User: Which surface does this minibinder cover on its target, a bacterial HU family DNA-binding protein?

Target: MNRAEIIESVSDRTGLTRLEVSAVFEGILKMIESELARGGTVELRRFGTFRCVKRAARRAVNPRTGEPVHVDQRIMPVFKPSPKLREAVAAVKL

Starting binder: SKDEEIEEALKRFRKDFRKEFRKTLKKIEATGGDKGATDKIMEKFGKRQLETFQDLIDELEDIIDS

Modelled complex:
């Protein structure tokens, strides 16, 4: 399901126009991006939490040359699913 | 009935959303096209609507579980 299909589905279910839904969808995405960029969190009740995590520095091996390489400590955005969301997919077979 | 309570909650949600959407459009128009100011307005609108959506979901779950 892509962005256009999401907007259409939400528009149909809420009775809002596609323009109205698109505006709120864009605004929510911008808010999540901005909050993570300042090191904050976004908690969506019953769904999960967006946050930043620190990934430790490590030494690795260049797979092309076999030579050691240093991978710096870095900040990564992550999503932690809620228990409700994890339970919803528990029976899924891939 | 539960169906009537759900429809009332959705009607209230739509009315409140459209009121905030109209206010947001006026604020964006007032920026004169400044991208930075418009982005901040859209971010604030998104945050407010996310809170409103979560409150609506809580209300609907209370109705269904009652």
């Amino acid at each position: 399901m892509n962005r256009a299909e999401i907007i259409e589905s939400v528009s149909d279910r809420t009775g809002l126009t596609r323009l109205e839904v698109s505006a709120v969808f864009e605004g929510i995405l911008k808010m999540i991006e901005s909050e993570l960029a300042r090191g904050g969190t976004v908690e969506l009740r019953r769904f999960g939490t967006f946050r930043c995590v620190k990934r430790a520095a490590r030494r690795a091996v260049n797979p092309r040359t076999g030579e050691p390489v240093h991978v710096d400590q870095r900040i990564m955005p992550v999503f932690k699913p809620s228990p409700k969301l994890r339970e919803a997919v528990a029976a899924v077979k891939l | 009935s539960k169906d009537e309570e759900i429809e009332e909650a959705l009607k209230r949600f739509r009315k409140d959303f459209r009121k905030e959407f109209r206010k947001t459009l006026k604020k964006i128009e007032a920026t004169g096209g400044d991208k930075g100011a418009t982005d901040k307005i859209m971010e604030k609108f998104g945050k407010r609507q996310l809170e409103t959506f979560q409150d609506l979901i809580d209300e609907l779950e209370d109705i269904i579980d009652s």

Expert: Two helices of the 66-residue binder lie across a largely hydrophobic patch formed by the target's Leu16, Ala23, Val24, Ile28, Met31 and Leu44. Charged target residues border it, including Glu20, Arg45, Arg46 and Lys84. Every structure and outcome here is a prediction, and none rests on a measurement.

User: What comes of the first trial, glutamate 61 to tryptophan in the binder's second helix?

Expert: The modelled interface deteriorates. Glu61 forms salt bridges with the target's Arg46 and Lys84, which a bulky, neutral ring cannot do. The variant has no reliable placement, so the cause is uncertain. Glu61 stays.

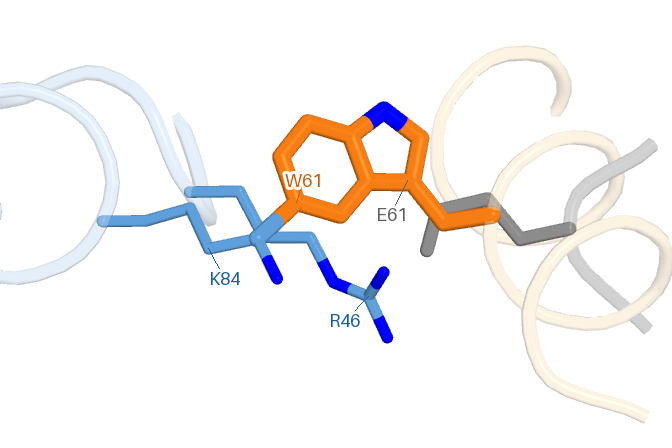
Glutamate 61 to tryptophan, with the old side chain gray, the new one orange, and target Arg46 and Lys84 blue. These views use one predicted model apiece and draw its polar contacts as dashes; the text follows the consensus of the predictions, so the two can differ.

User: And glutamine 49 to methionine, in the same helix?

Expert: The prediction is about the same, so Gln49 remains. It rests against the target's Val24, a plausible partner for methionine too, but the variant's position is too uncertain to show whether they meet.

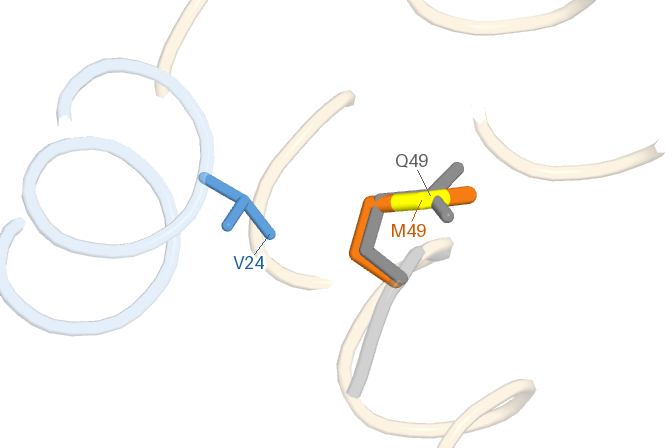
Glutamine 49 to methionine, beside target Val24.

User: What about reversing a charge, with glutamate 43 to arginine?

Expert: The mutation is computed to be neutral and is not kept. Glu43, in the second helix, touches the target's Met31, hydrogen-bonds to Ser34 and pairs with Arg38. Arginine gives up the polar bonds and lies against Lys30 and Met31, packing that may offset the loss.

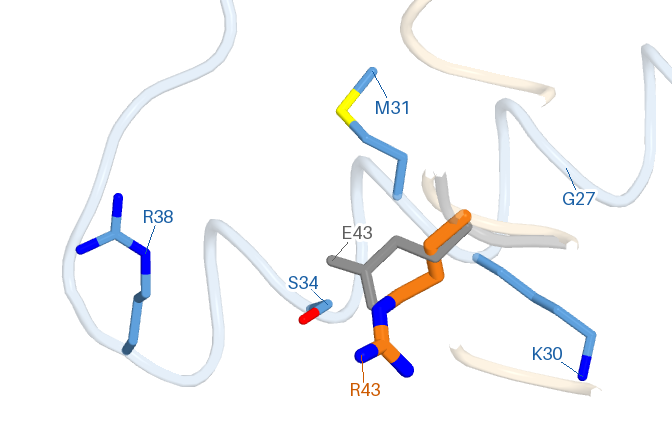
Glutamate 43 to arginine, among target Lys30, Met31, Ser34 and Arg38.

User: How does leucine 25 to arginine fare in the first helix?

Expert: The modelled interface is essentially unchanged. Neither side chain has a lasting contact with the target, which may explain the indifference. Leu25 stays.

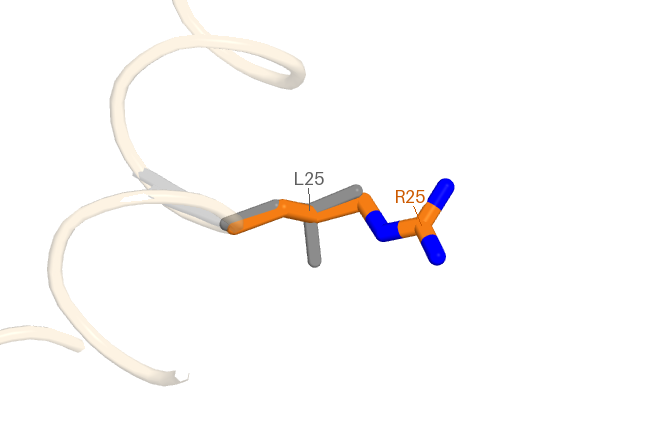
Leucine 25 to arginine, with no target residue near enough to draw.

User: Back at position 61, what does glutamate 61 to asparagine do?

Expert: It makes little predicted difference and is set aside. Asparagine only grazes the target's Arg46 and loses both salt bridges, while binder Leu50 gains contact with target Met31. The bridges therefore look dispensable, and tryptophan's penalty may have more to do with bulk than with charge.

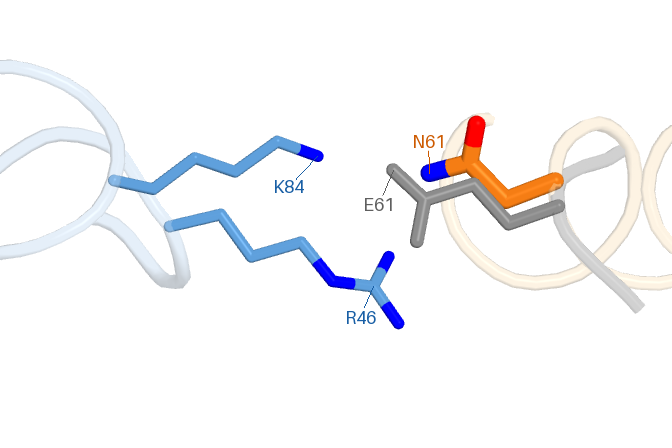
Glutamate 61 to asparagine, near target Arg46 and Lys84.

User: And aspartate 58 to glutamine, one helical turn away?

Expert: The computed result is level, so Asp58 remains. It forms salt bridges with the target's Arg45 and Arg46. Neutral glutamine cannot, and without a dependable model of the variant it is unclear whether anything compensates.

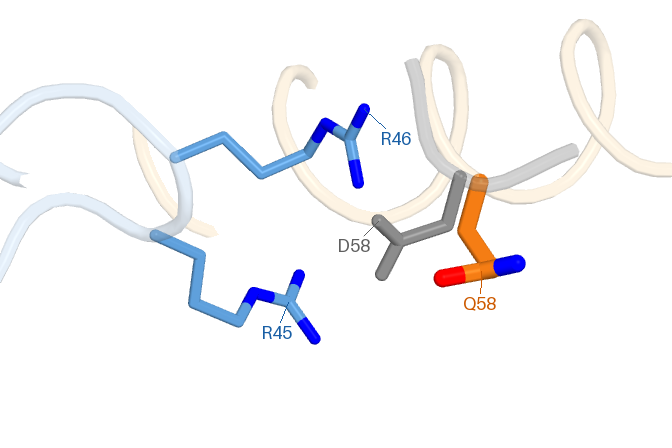
Aspartate 58 to glutamine, facing target Arg45 and Arg46.

User: What happens with phenylalanine 17 to histidine?

Expert: This is computed to be unfavorable and is dropped. From the first helix, Phe17 nestles against the target's Leu16, Glu20 and Val24. Histidine's smaller, more polar ring probably suits that mostly greasy site less well, though its own contacts cannot be assigned.

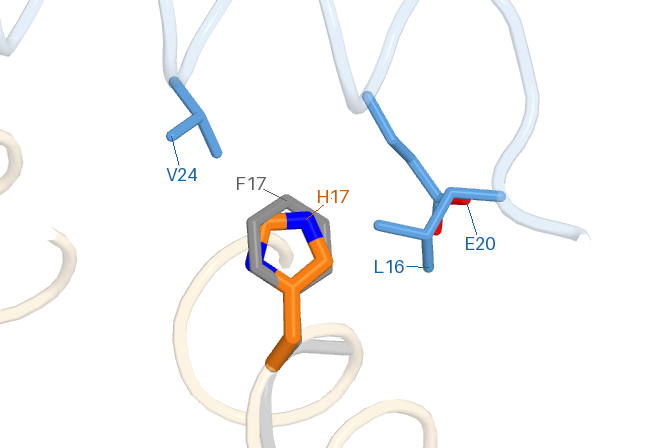
Phenylalanine 17 to histidine, by target Leu16, Glu20 and Val24.

User: How about leucine 50 to phenylalanine, in the second helix?

Expert: The modelled interface deteriorates, leaving the starting binder as the best design so far. Leu50 fits against the target's Ile28 and Leu44. The variant cannot be placed with confidence, but since both side chains are hydrophobic, the rigid ring's size or shape is a likely problem.

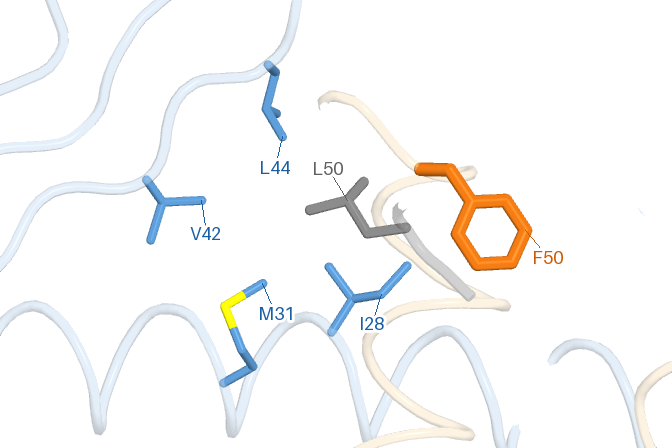
Leucine 50 to phenylalanine, overlaid on the earlier design's pose, with target Ile28, Met31, Val42 and Leu44.

User: What follows from aspartate 16 to lysine, in the first helix?

Expert: The modelled interface improves, and Lys16 is carried forward. Neither residue holds a steady contact with the target. Elsewhere, binder Phe13 now meets target Thr14 and Leu16, and binder Glu51 forms a salt bridge with target Arg45. The charge reversal may subtly alter how the helices sit.

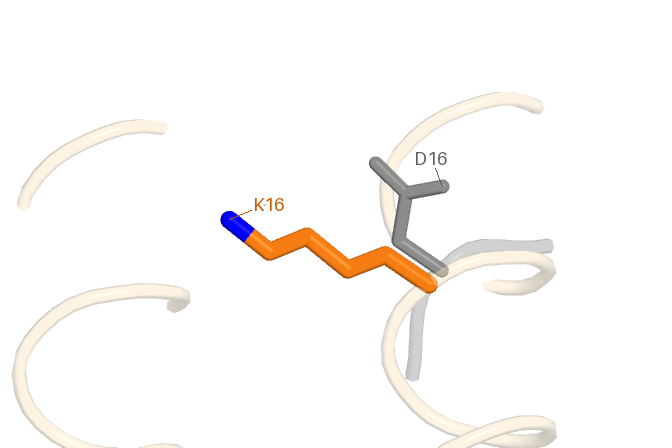
Aspartate 16 to lysine, with no target residue within drawing range.

User: And phenylalanine 53 to leucine, in the second helix?

Expert: That mutation is computed to be unfavorable, so Phe53 stays. Its ring presses on the target's Val24, whereas leucine only brushes Val24 and Ile28. Binder Phe13 also loses target Thr14, and binder Glu51 loses its bridge to Arg45. Leucine seems too small to fill this space.

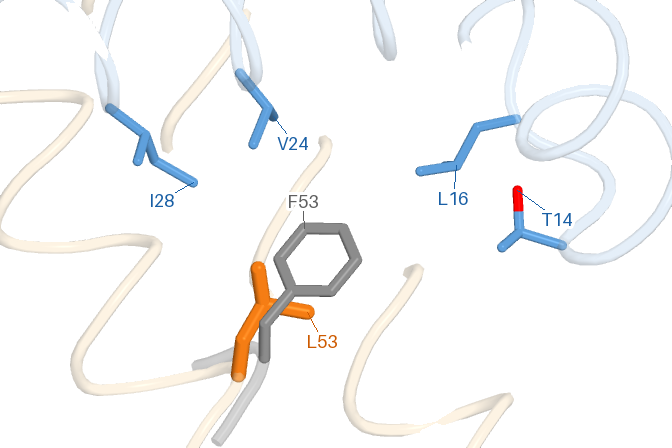
Phenylalanine 53 to leucine, with target Thr14, Leu16, Val24 and Ile28.

User: Next door, what does glutamine 54 to valine do?

Expert: The modelled interface deteriorates sharply, and Gln54 is retained. It lies against the target's Arg45 and hydrogen-bonds to that residue's backbone. Valine's short, branched side chain cannot make such a bond and is less suited to a helix. Either could matter, as no trustworthy arrangement emerges for the variant.

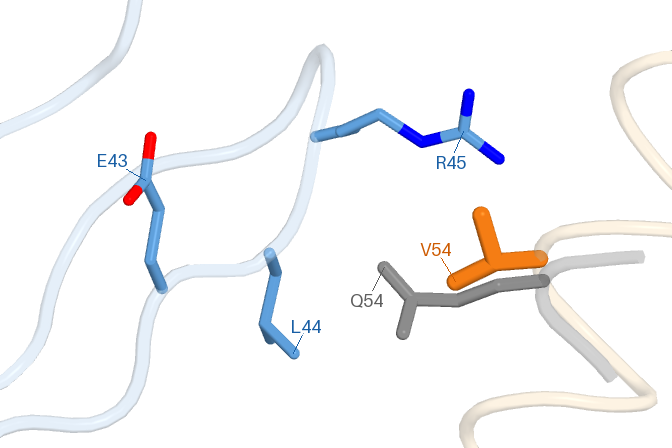
Glutamine 54 to valine, next to target Glu43, Leu44 and Arg45.

User: What about lysine 44 to glutamate, also in the binder's second helix?

Expert: It is computed to be favorable and joins Lys16 in the best design so far. Neither side chain consistently reaches the target, so the contacts do not explain the gain. A more negative binder might suit this arginine-rich surface, but that is conjecture.

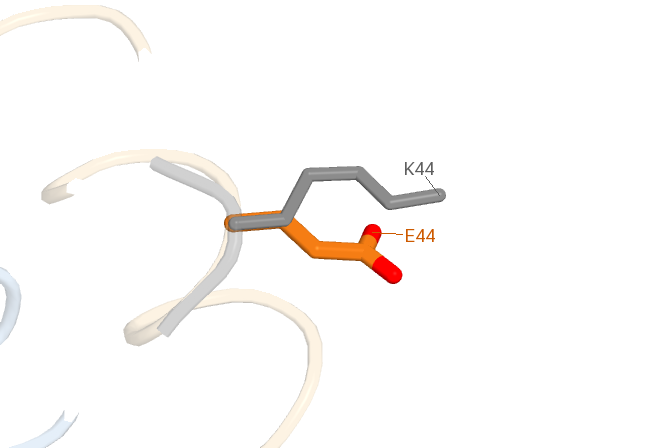
Lysine 44 to glutamate, with no target residue close enough to show.

User: How does glutamine 54 to glutamate turn out?

Expert: The modelled interface deteriorates, so glutamine stays. Glutamate preserves the packing and backbone hydrogen bond with the target's Arg45 and even adds a salt bridge to it. Those contacts do not account for the decline, although stripping water from a charged group can cost more than pairing it returns.

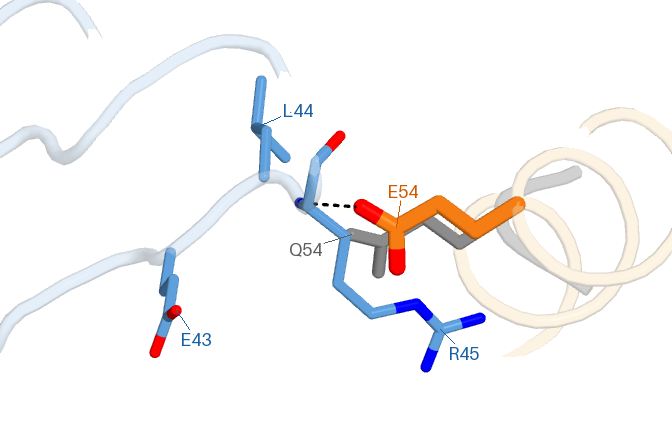
Glutamine 54 to glutamate, alongside target Glu43, Leu44 and Arg45.

User: And leucine 10 to tyrosine, in the first helix?

Expert: Here the modelled interface improves, and Tyr10 is kept. Leucine scarcely reaches the target's Arg13 and Thr14, while tyrosine settles against Thr14. Binder Phe53 also gains contact with target Val10. The longer aromatic side chain probably closes a gap at this edge.

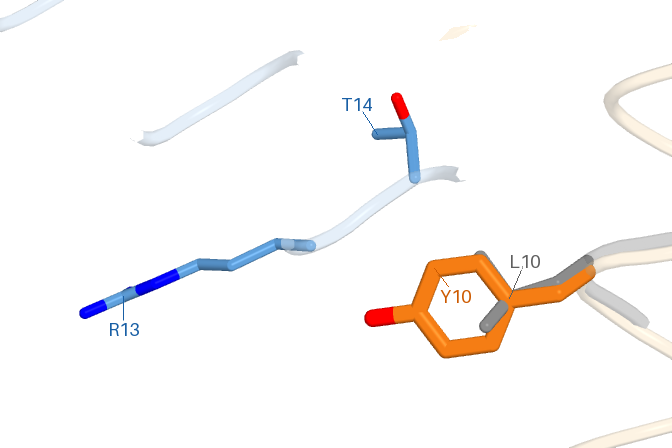
Leucine 10 to tyrosine, near target Arg13 and Thr14.

User: What if phenylalanine 45 to methionine and leucine 50 to methionine come in one trial?

Expert: The pair is computed to be favorable, and both enter the second helix of the best design so far. Met45 keeps contact with the target's Val24 but gives up Ala23. Met50 touches target Ile28, Met31 and Leu44, just as leucine does by this stage. Binder Glu43 gains contact with target Lys30 and binder Glu61 bridges to Arg46, while binder Arg14 loses touch with target Leu16. Flexible methionines may conform better to the surface, but this trial alone cannot credit either.

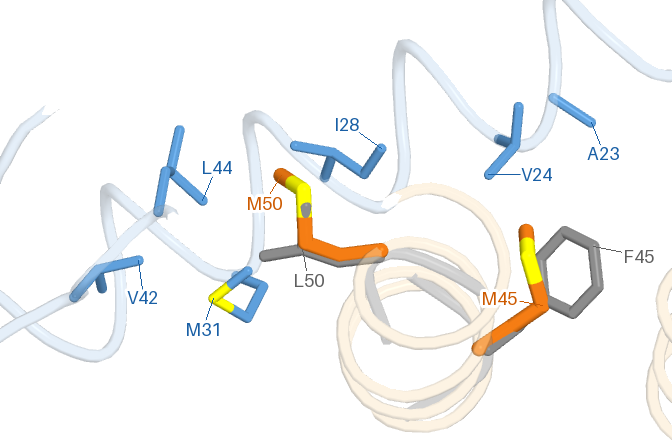
Phenylalanine 45 to methionine and leucine 50 to methionine, with target Ala23, Val24, Ile28, Met31 and Leu44.

User: What does reversing just one, methionine 45 to phenylalanine, show?

Expert: The modelled interface deteriorates, so Met45 remains. Phenylalanine regains the target's Ala23 alongside Val24, and binder Arg14 recovers target Leu16, so lost contacts are not the explanation. Methionine is preferred at 45 when Met50 is present, perhaps for its flexibility. Whether Met50 helps on its own is unresolved.

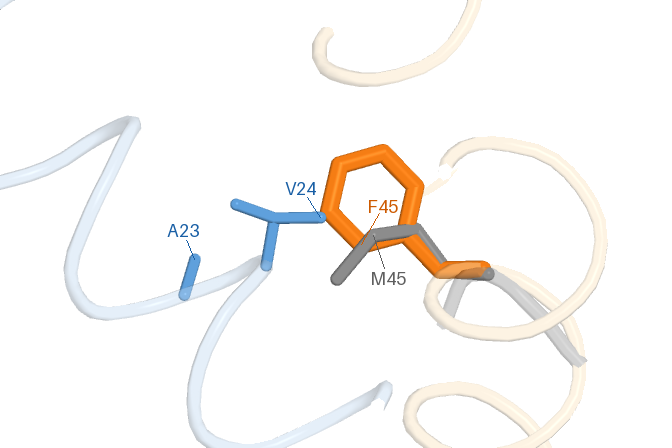
Methionine 45 to phenylalanine, beside target Ala23 and Val24.

User: How does glutamine 54 to glutamate fare in the present design?

Expert: This time the prediction is roughly unchanged, and Gln54 stays. Both residues touch the target's Leu44 and Arg45 and bond to the Arg45 backbone. Glutamate adds a salt bridge to Arg45, but binder Glu51 loses its own, suggesting a swap of partners. In neither design does the added charge bring a computed gain.

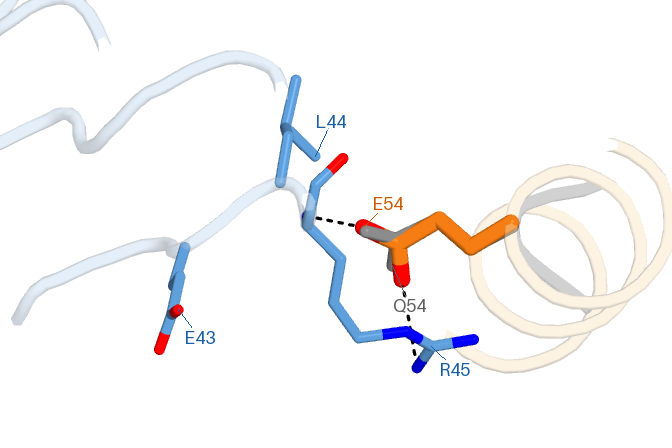
Glutamine 54 to glutamate, shown with target Glu43, Leu44 and Arg45.

User: And phenylalanine 53 to aspartate?

Expert: It is computed to be strongly unfavorable and is discarded. Phe53 covers the target's Val10 and Val24. The variant's placement is uncertain, but aspartate would presumably leave a gap and put a charge against nonpolar surface. Together with the leucine result, this suggests a need for both size and hydrophobicity.

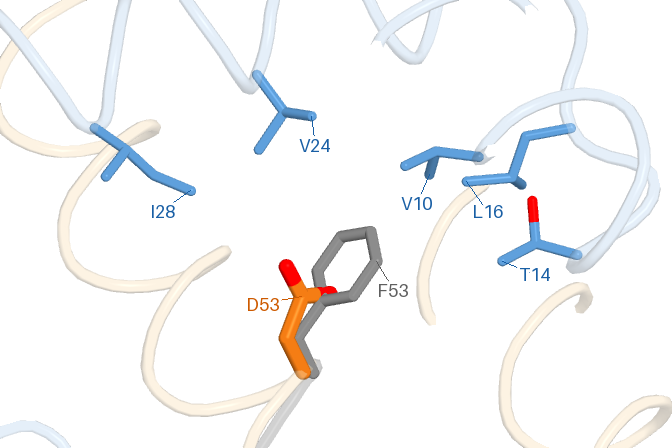
Phenylalanine 53 to aspartate, overlaid on the earlier design's pose, with target Val10, Thr14, Leu16, Val24 and Ile28.

User: Which design comes out best overall?

Expert: It combines leucine 10 to tyrosine, aspartate 16 to lysine, lysine 44 to glutamate, phenylalanine 45 to methionine and leucine 50 to methionine. Its interface is confidently modelled and greatly improved over the start.

Final binder: SKDEEIEEAYKRFRKKFRKEFRKTLKKIEATGGDKGATDKIMEEMGKRQMETFQDLIDELEDIIDS

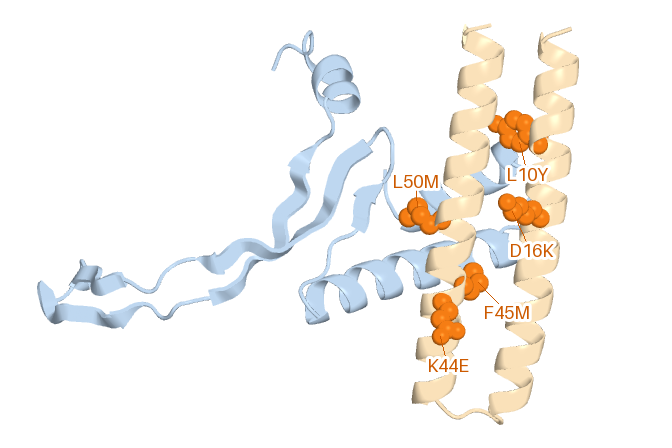
The whole final complex, with the target pale blue, the binder pale orange and the side chains that differ from the start as orange spheres.

User: So what does this target want from a binder?

Expert: The predictions favor well-fitted hydrophobic side chains over its central patch. That means binder Phe17 against target Leu16 and Val24, binder Phe53 over target Val10 and Val24, and flexible Met45 beside that same Val24. Binder position 50 accommodates leucine or methionine against target Ile28, Met31 and Leu44, and Tyr10 extends the packing to target Thr14.

At the polar rim, they favor neutral Gln54, hydrogen-bonded to the backbone of target Arg45. Binder Arg14 and Arg18 bond to the target backbone at Thr14 and Gly15, though no trial tests them. Binder Glu51, Asp55, Asp58 and Glu61 face the target's Arg45, Arg46 and Lys84, yet a neutral amide at either 58 or 61 is tolerated. Lys16 and Glu44 in the binder are favored without steady contact, so positions outside the interface deserve attention too.

The predictions argue against smaller or more polar replacements for the two central phenylalanines, bulky rings at 50 or 61, and valine at 54. They also caution against counting on an extra contact or salt bridge, since neither phenylalanine at 45 nor glutamate at 54 improves the modelled interface by adding one.